Interviewer: How can a small helical binder grip a surface where greasy side chains sit among charges of both signs? That is the problem posed by this site on an antiterminator Q family protein from Hafnia.

The target sequence is: MRDIQKVLDMWGAWVASDSNGVDWPRVAAGFKGITPPPRKSRQQCCDDDGIAIDTAVGRLKNHNYDSYELLILYYVLRVPFRKIGKMKHCSDTHICKRIQAAEGFIDGCLAMAGITLELDC

The starting minibinder, 67 residues long, is: SIREAIRITERIIDNTNDTFDILFDIAEAMESEEESFRTIEELDQIKMSIMRILLAILDRLERLANQ

Structure prediction before any mutation:
């Protein structure tokens, strides 16, 4: 069983070290002044894993942009999900459910493609 | 009953939200901004873990109630 939370946490650190994969103009428009936290305490995945995970995240972006935005906020920018709820005028419970759904989408994408990540080991 | 367990689980979720609101307020009032930020991040991660468990329980109970 894959630990999708660890996968996305390490992907988020990988993305934060390189901003090229983030749609900053649209995400930033909703959440002004948010910057990634300092990198020193974040474990990141290798580039091969990052590319594979980012491909699945790109599929989510095309499928449901709002869910993609939640992954960026929570896993890349490390915005507390409570603050995400306040910004979006949604309950903590609602945000938690939506993040879990987005996680399931990514997990499903990786499973369907038969992808084995180095971090799975 | 299953309906009673659902109501209790929902009440636990509400109480969890209330508890963490207090904990977040305490963390935000810390004098060290760096310690405050780190504590809020830790509390948020803990709350998320608790909420995942409670929502999974609620989902299972609702499925059982619909059998």
């Amino acid at each position: 069983m894959r630990d999708i939370q660890k996968v996305l946490d390490m992907w988020g650190a990988w993305v934060a070290s390189d901003s090229n994969g983030v749609d900053w103009p649209r995400v930033a428009a909703g959440f002004k002044g948010i910057t990634p936290p300092p990198r020193k305490s974040r474990q990141q995945c290798c580039d091969d894993d990052g590319i594979a995970i980012d491909t699945a995240v790109g599929r989510l972006k095309n499928h449901n942009y709002d869910s993609y935005e939640l992954l960026i906020l929570y896993y890349v920018l490390r915005v507390p999900f409570r603050k995400i709820g306040k910004m979006k005028h949604c309950s903590d419970t609602h945000i938690c459910k939506r993040i879990q759904a987005a996680e399931g989408f990514i997990d499903g994408c990786l499973a369907m493609a038969g992808i084995t990540l180095e971090l799975d080991c | 009953s299953i309906r009673e367990a659902i109501r209790i689980t929902e009440r636990i979720i509400d109480n969890t939200n209330d508890t963490f609101d207090i904990l977040f307020d305490i963390a935000e009032a810390m004098e060290s901004e760096e310690e405050s930020f780190r504590t809020i991040e830790e509390l948020d991660q803990i709350k998320m873990s608790i909420m995942r468990i409670l929502l999974a329980i609620l989902d299972r109970l609702e499925r059982l109630a619909n059998q």

Designer: It has to cover the nonpolar atoms while finding partners for the polar ones. Initially its second helix lies across the target's Tyr74, Phe81, Cys96 and Ile99, while its first reaches the target's Arg82. All structures and binding outcomes here are computed from predicted interfaces, not measured.

Interviewer: Round one changes the binder's Asp44 to Asn and Met51 to Ile. What happens?

Designer: Predicted affinity decreases sharply, and the complex has no reliable arrangement. In the starting design, Asp44 rests against the target's Pro80 and Phe81 and hydrogen bonds to the Phe81 backbone, while Met51 touches the target's Thr93. Asn removes a charge and Ile adds a branch near the backbone; either could be responsible.

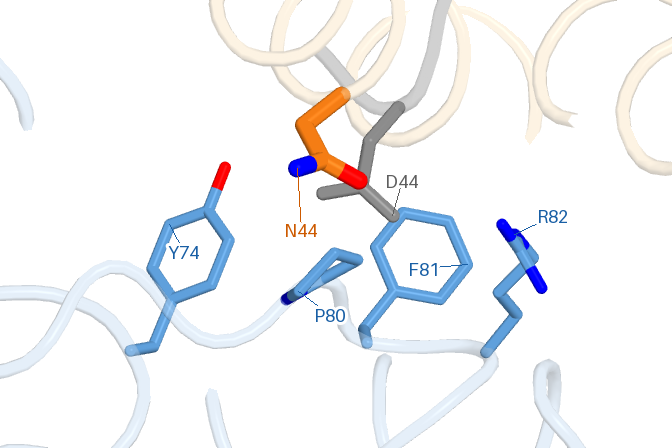
Asp44 to Asn near the target's Tyr74, Pro80, Phe81 and Arg82, with the old side chain gray, the new one orange and target residues blue. Dashes in these pictures mark polar contacts in a single prediction; a bond that most other predictions lack is treated as absent in the text.

Interviewer: What about Asp21 to Ser with Met48 to Gln?

Designer: The binder is far less likely to bind, by the model, and its placement becomes uncertain. Asp21 sits near the target's like-charged Asp92, whereas Met48 nestles among the target's Tyr74, Phe81, Cys96 and Ile99. I suspect the cost comes from putting a polar amide in that greasy patch.

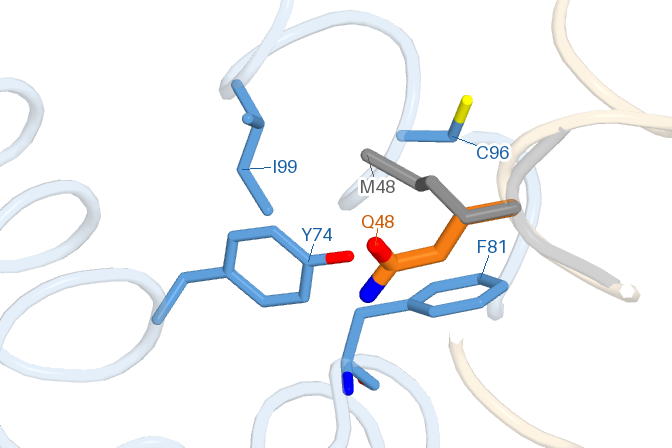
Met48 to Gln, laid onto the earlier pose, with the target's Tyr74, Phe81, Cys96 and Ile99.

Interviewer: And Glu41 to Gly with Met51 to Arg?

Designer: Predicted affinity is about the same. Position 41 trades a faint contact with the target's Arg78 for one with Pro80, and Arg51 still leans on Thr93. The binder shifts: its Phe37 gains the target's Ile34, Pro36 and Pro80, while its Lys47 loses Phe81 and its Met48 loses Tyr74 and Ile99. These may cancel out. The starting design remains the incumbent, the best so far.

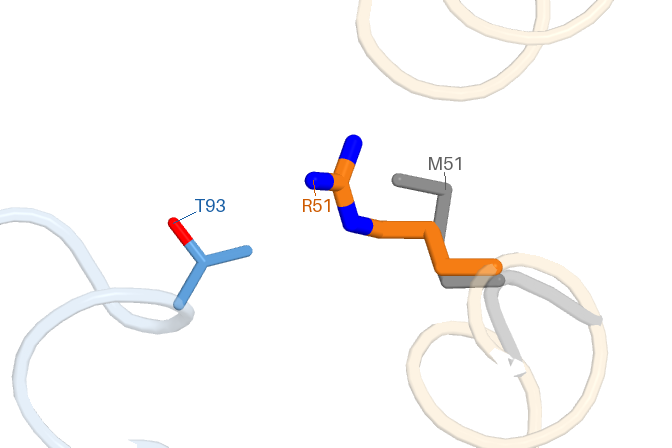
Met51 to Arg beside the target's Thr93, with the old binder laid onto the new pose.

Interviewer: Round four pairs Asp25 to Glu with Asp44 to Ala.

Designer: That brings a large decrease in predicted affinity, with no dependable pose. Asp25 has no lasting target contact, so the likelier cause is Ala44, whose methyl group cannot hydrogen bond to the target's Phe81 backbone.

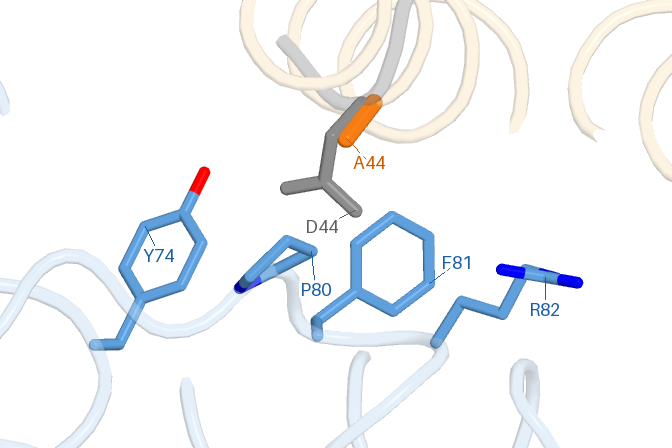
Asp44 to Ala, laid onto the earlier pose, near the target's Tyr74, Pro80, Phe81 and Arg82.

Interviewer: How does Phe37 to Asn with Glu41 to Asp fare?

Designer: Predicted affinity holds roughly steady, so neither change is kept. Position 37 makes no consistent contact with either side chain, and the shorter acid at 41 grazes the target's Pro80 instead of Arg78. Both seem peripheral in this design.

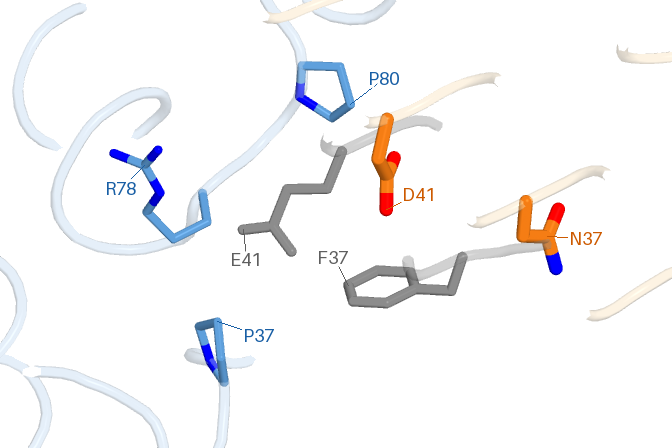
Glu41 to Asp and Phe37 to Asn, with the target's Pro37, Arg78 and Pro80.

Interviewer: Round six is Ile13 to Tyr with Glu41 to Leu.

Designer: By the model, this one is less likely to bind, and it has no settled position. Ile13 only brushes the target's Thr93, and Glu41 only brushes Arg78. Such light contacts don't explain the loss, though a bulky Tyr might crowd the interface.

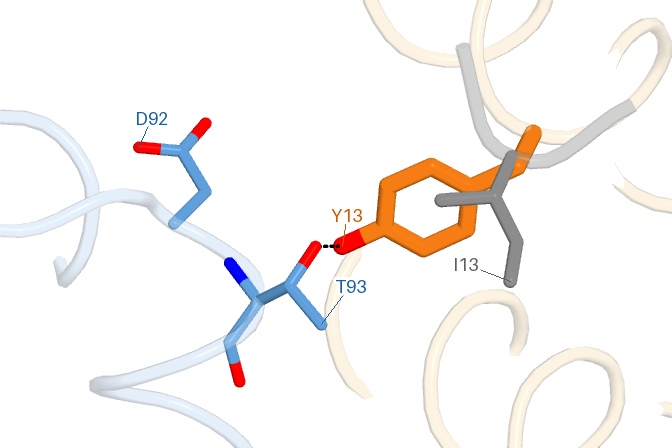
Ile13 to Tyr near the target's Asp92 and Thr93.

Interviewer: What comes of Ile40 to Glu with Arg52 to Gln?

Designer: Predicted affinity decreases steeply, leaving the pose unresolved. Ile40 has no regular partner, but Arg52 lies against the target's Gln5 and forms a salt bridge with its Glu103. Gln is shorter and neutral, so losing that bridge is a plausible cause.

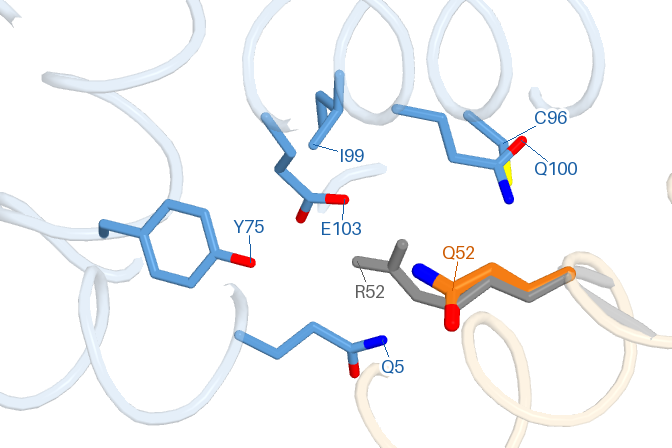
Arg52 to Gln, laid onto the earlier pose, with target residues including Gln5, Tyr75, Gln100 and Glu103.

Interviewer: Then Met48 to Ile with Arg52 to Pro?

Designer: The model finds it much less likely to bind and cannot place it with confidence. Ile is hydrophobic but lacks Met's flexible reach toward the target's Phe81 and Ile99. Pro cannot pair with Glu103 and tends to break helices. Either might be enough.

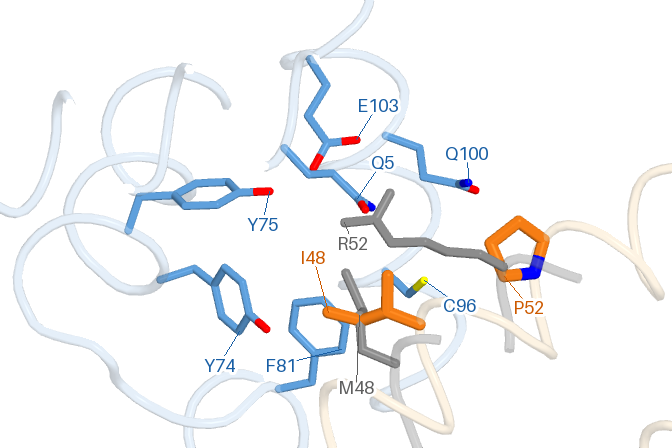
Met48 to Ile and Arg52 to Pro, with target residues including Tyr74, Phe81, Cys96 and Glu103.

Interviewer: Round nine combines Glu41 to Asp with Met48 to Ile.

Designer: Predicted affinity decreases greatly, again without a trustworthy pose. Asp41 is tolerated in round five, which points toward Ile48. The target's patch around Phe81 appears to need a particular shape as well as a nonpolar side chain.

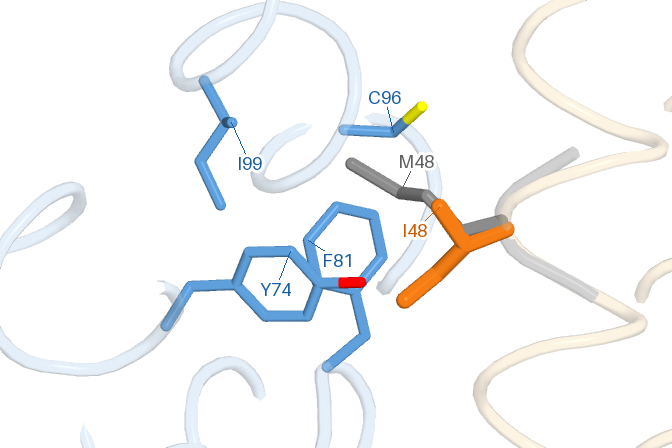
Met48 to Ile among the target's Tyr74, Phe81, Cys96 and Ile99.

Interviewer: And Met48 to Gln with Arg52 to His?

Designer: Binding becomes far less likely, by the model, and no clear arrangement emerges. Gln makes the hydrophobic contact polar, while His, short and mostly neutral, is a poor substitute opposite the target's Glu103. Their effects can't be separated. The incumbent is still the starting design.

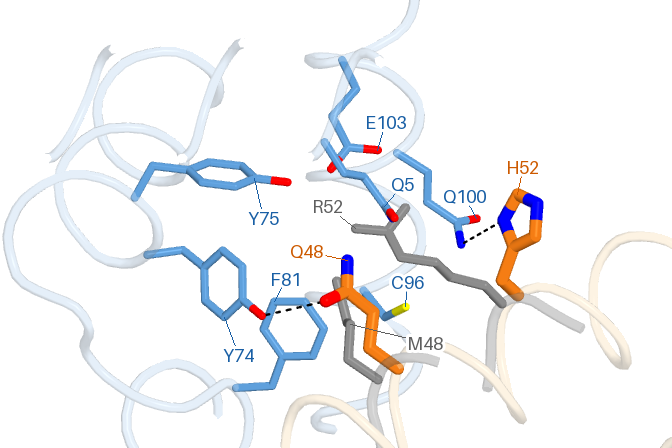
Met48 to Gln and Arg52 to His, with target residues including Tyr74, Phe81, Cys96 and Glu103.

Interviewer: Round eleven changes Lys47 to His and Met51 to Phe.

Designer: Predicted affinity increases greatly, making this the incumbent. Where Met51 touches only the target's Thr93, Phe51 also covers Phe81, Asp92 and Cys96. His47 stays against Phe81 but gives up Lys's salt bridge with Asp92. The binder's Asp44 gains a hydrogen bond to Tyr74 while losing its packing against Phe81, its Phe24 reaches Pro80, and its Glu28 loses a salt bridge with Arg82. A closer overall fit may outweigh the lost charge pairs, but neither change can claim the credit alone.

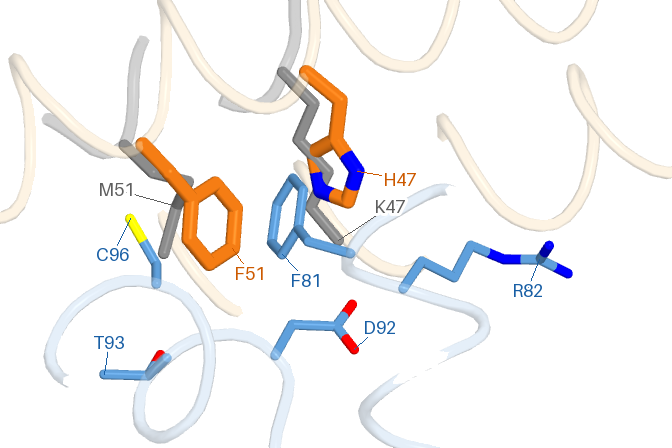
Met51 to Phe and Lys47 to His, with the target's Phe81, Arg82, Asp92, Thr93 and Cys96.

Interviewer: On that design, what do Glu41 to Val and Asp44 to Thr do?

Designer: Predicted affinity decreases heavily, and the pose becomes unreliable. In this incumbent, Glu41 forms a salt bridge with the target's Arg78, and Asp44 hydrogen bonds to Tyr74 and the Phe81 backbone. Both acids go at once. Since Asn, Ala and Thr at 44 all accompany large losses, I infer that the carboxylate there matters.

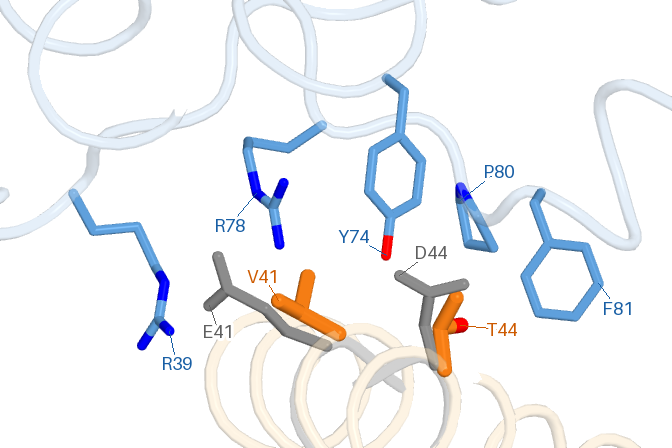
Asp44 to Thr and Glu41 to Val, laid onto the earlier pose, near the target's Tyr74, Arg78, Pro80 and Phe81.

Interviewer: What about Glu34 to Asp with Phe37 to Leu?

Designer: There is no real change in predicted affinity, and the incumbent stays. Shortening the binder's Glu34 removes only a glancing contact with the target's Arg39, and neither Phe nor Leu at 37 engages the target steadily.

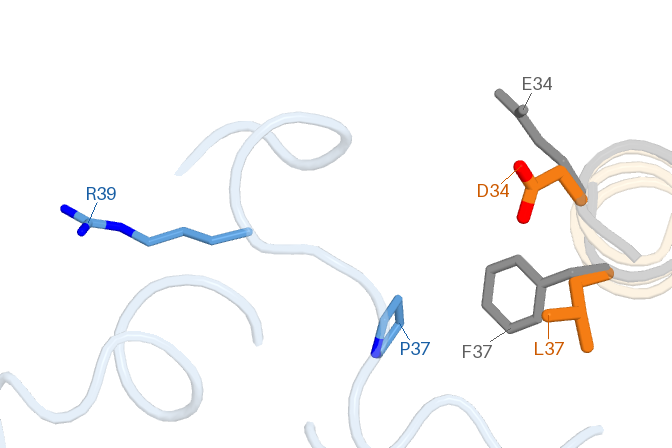
Phe37 to Leu and Glu34 to Asp, near the target's Pro37 and Arg39.

Interviewer: Round fourteen changes Phe37 to Tyr and Phe51 back to Met.

Designer: The result is more likely to bind, by the model, and becomes the incumbent. Tyr37 lightly touches the target's Pro37 and Pro38, where Phe has no steady contact. Met51 keeps Thr93 and Cys96 but releases Phe81 and Asp92. The binder's Asn17 gains a hydrogen bond to Thr93, though its Asp21 sits close to Asp92 again. These contacts only partly explain the gain, but the ring at 51 seems dispensable with His47 and Tyr37 present.

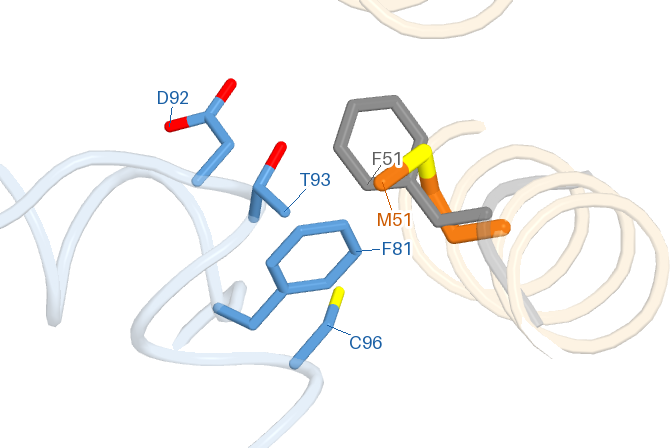
Phe51 to Met, with the target's Phe81, Asp92, Thr93 and Cys96.

Interviewer: How about Asn17 to Leu with Gln45 to Ser?

Designer: Predicted affinity decreases by a wide margin. Leu17 still rests on the target's Asp92 but cannot make Asn's hydrogen bond to Thr93, and Ser45 loses Gln's marginal contact with Arg78. Placing a greasy group against that polar pair is probably the greater cost.

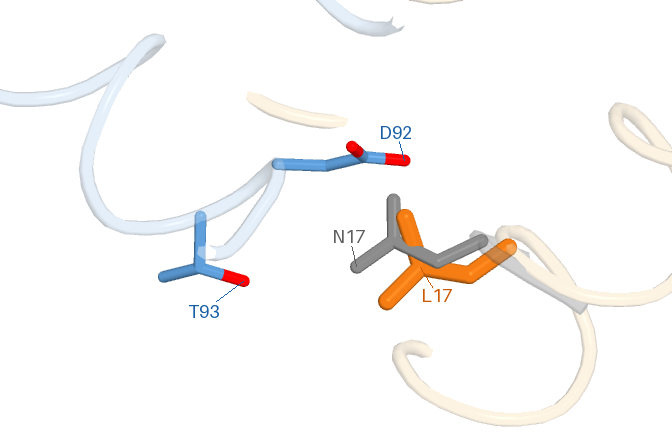
Asn17 to Leu beside the target's Asp92 and Thr93.

Interviewer: And Ile13 to Tyr with Phe20 to Thr?

Designer: It is much less likely to bind, by the model, with no convincing pose. Ile13 and Phe20 merely skim the target's Thr93 and Arg82, respectively, so the contacts say little. Tyr13 now features in two losses, although losing Phe20 could also disturb the binder's own packing.

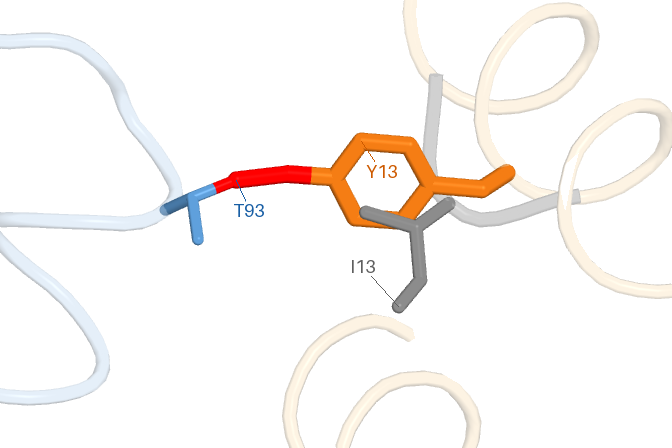
Ile13 to Tyr near the target's Thr93.

Interviewer: Round seventeen pairs Asp21 to Ser with Glu41 to Asp.

Designer: Predicted affinity increases, and both changes are kept. Asp21 forms a salt bridge with the target's Arg82 but also lies near its Asp92. Ser21 hydrogen bonds to Arg82 without that repulsion, which may explain the gain. Asp41 preserves the salt bridge with Arg78. The binder's Ile40 gains Pro80, while its Arg52 loses a hydrogen bond to Gln5. Ser21's presence here also supports blaming Gln48 in round two.

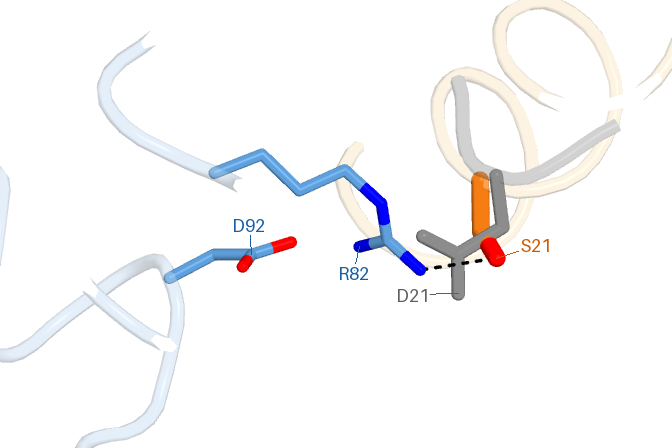
Asp21 to Ser, with the target's Arg82 and Asp92.

Interviewer: Which design is best overall?

Designer: That one, with a confidently modelled interface and much higher predicted affinity than the start. It carries Asp21 to Ser, Phe37 to Tyr, Glu41 to Asp and Lys47 to His.

Its sequence is: SIREAIRITERIIDNTNDTFSILFDIAEAMESEEESYRTIDELDQIHMSIMRILLAILDRLERLANQ

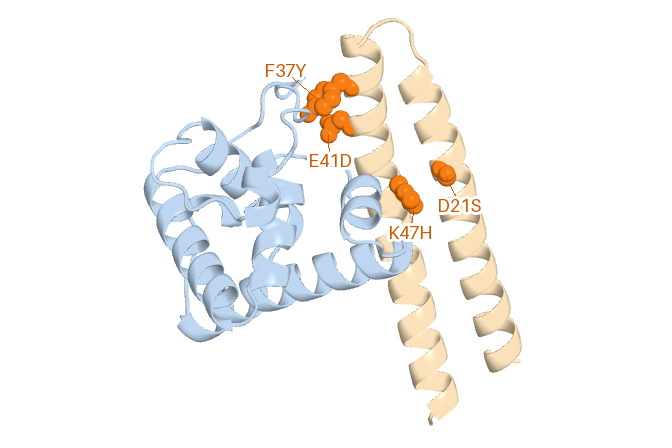
The whole final complex, with the target pale blue, the binder pale orange and side chains that differ from the start as orange spheres.

Interviewer: So what does this target want from a binder?

Designer: The predictions favor three anchors on the binder's second helix. Asp44 offers a carboxylate to the target's Tyr74 and Phe81 backbone. Met48 fits a flexible, nonpolar chain among Tyr74, Phe81, Cys96 and Ile99. Arg52 extends a positive charge to Glu103. Around them, the favored binder has His47 against Phe81, Met51 over Thr93 and Cys96, Tyr37 by the proline loop and an acid at 41 facing Arg78. On its first helix, Asn17 and Ser21 supply uncharged hydrogen bonds to Thr93 and Arg82, and Phe24 covers Pro80.

Because the changes come in pairs, individual effects remain inferences. Still, the predictions argue against removing the acid at 44, a polar or branched residue at 48, losing Arg at 52, a greasy residue at 17, Tyr at 13 and, more tentatively, an acid at 21 beside the target's Asp92.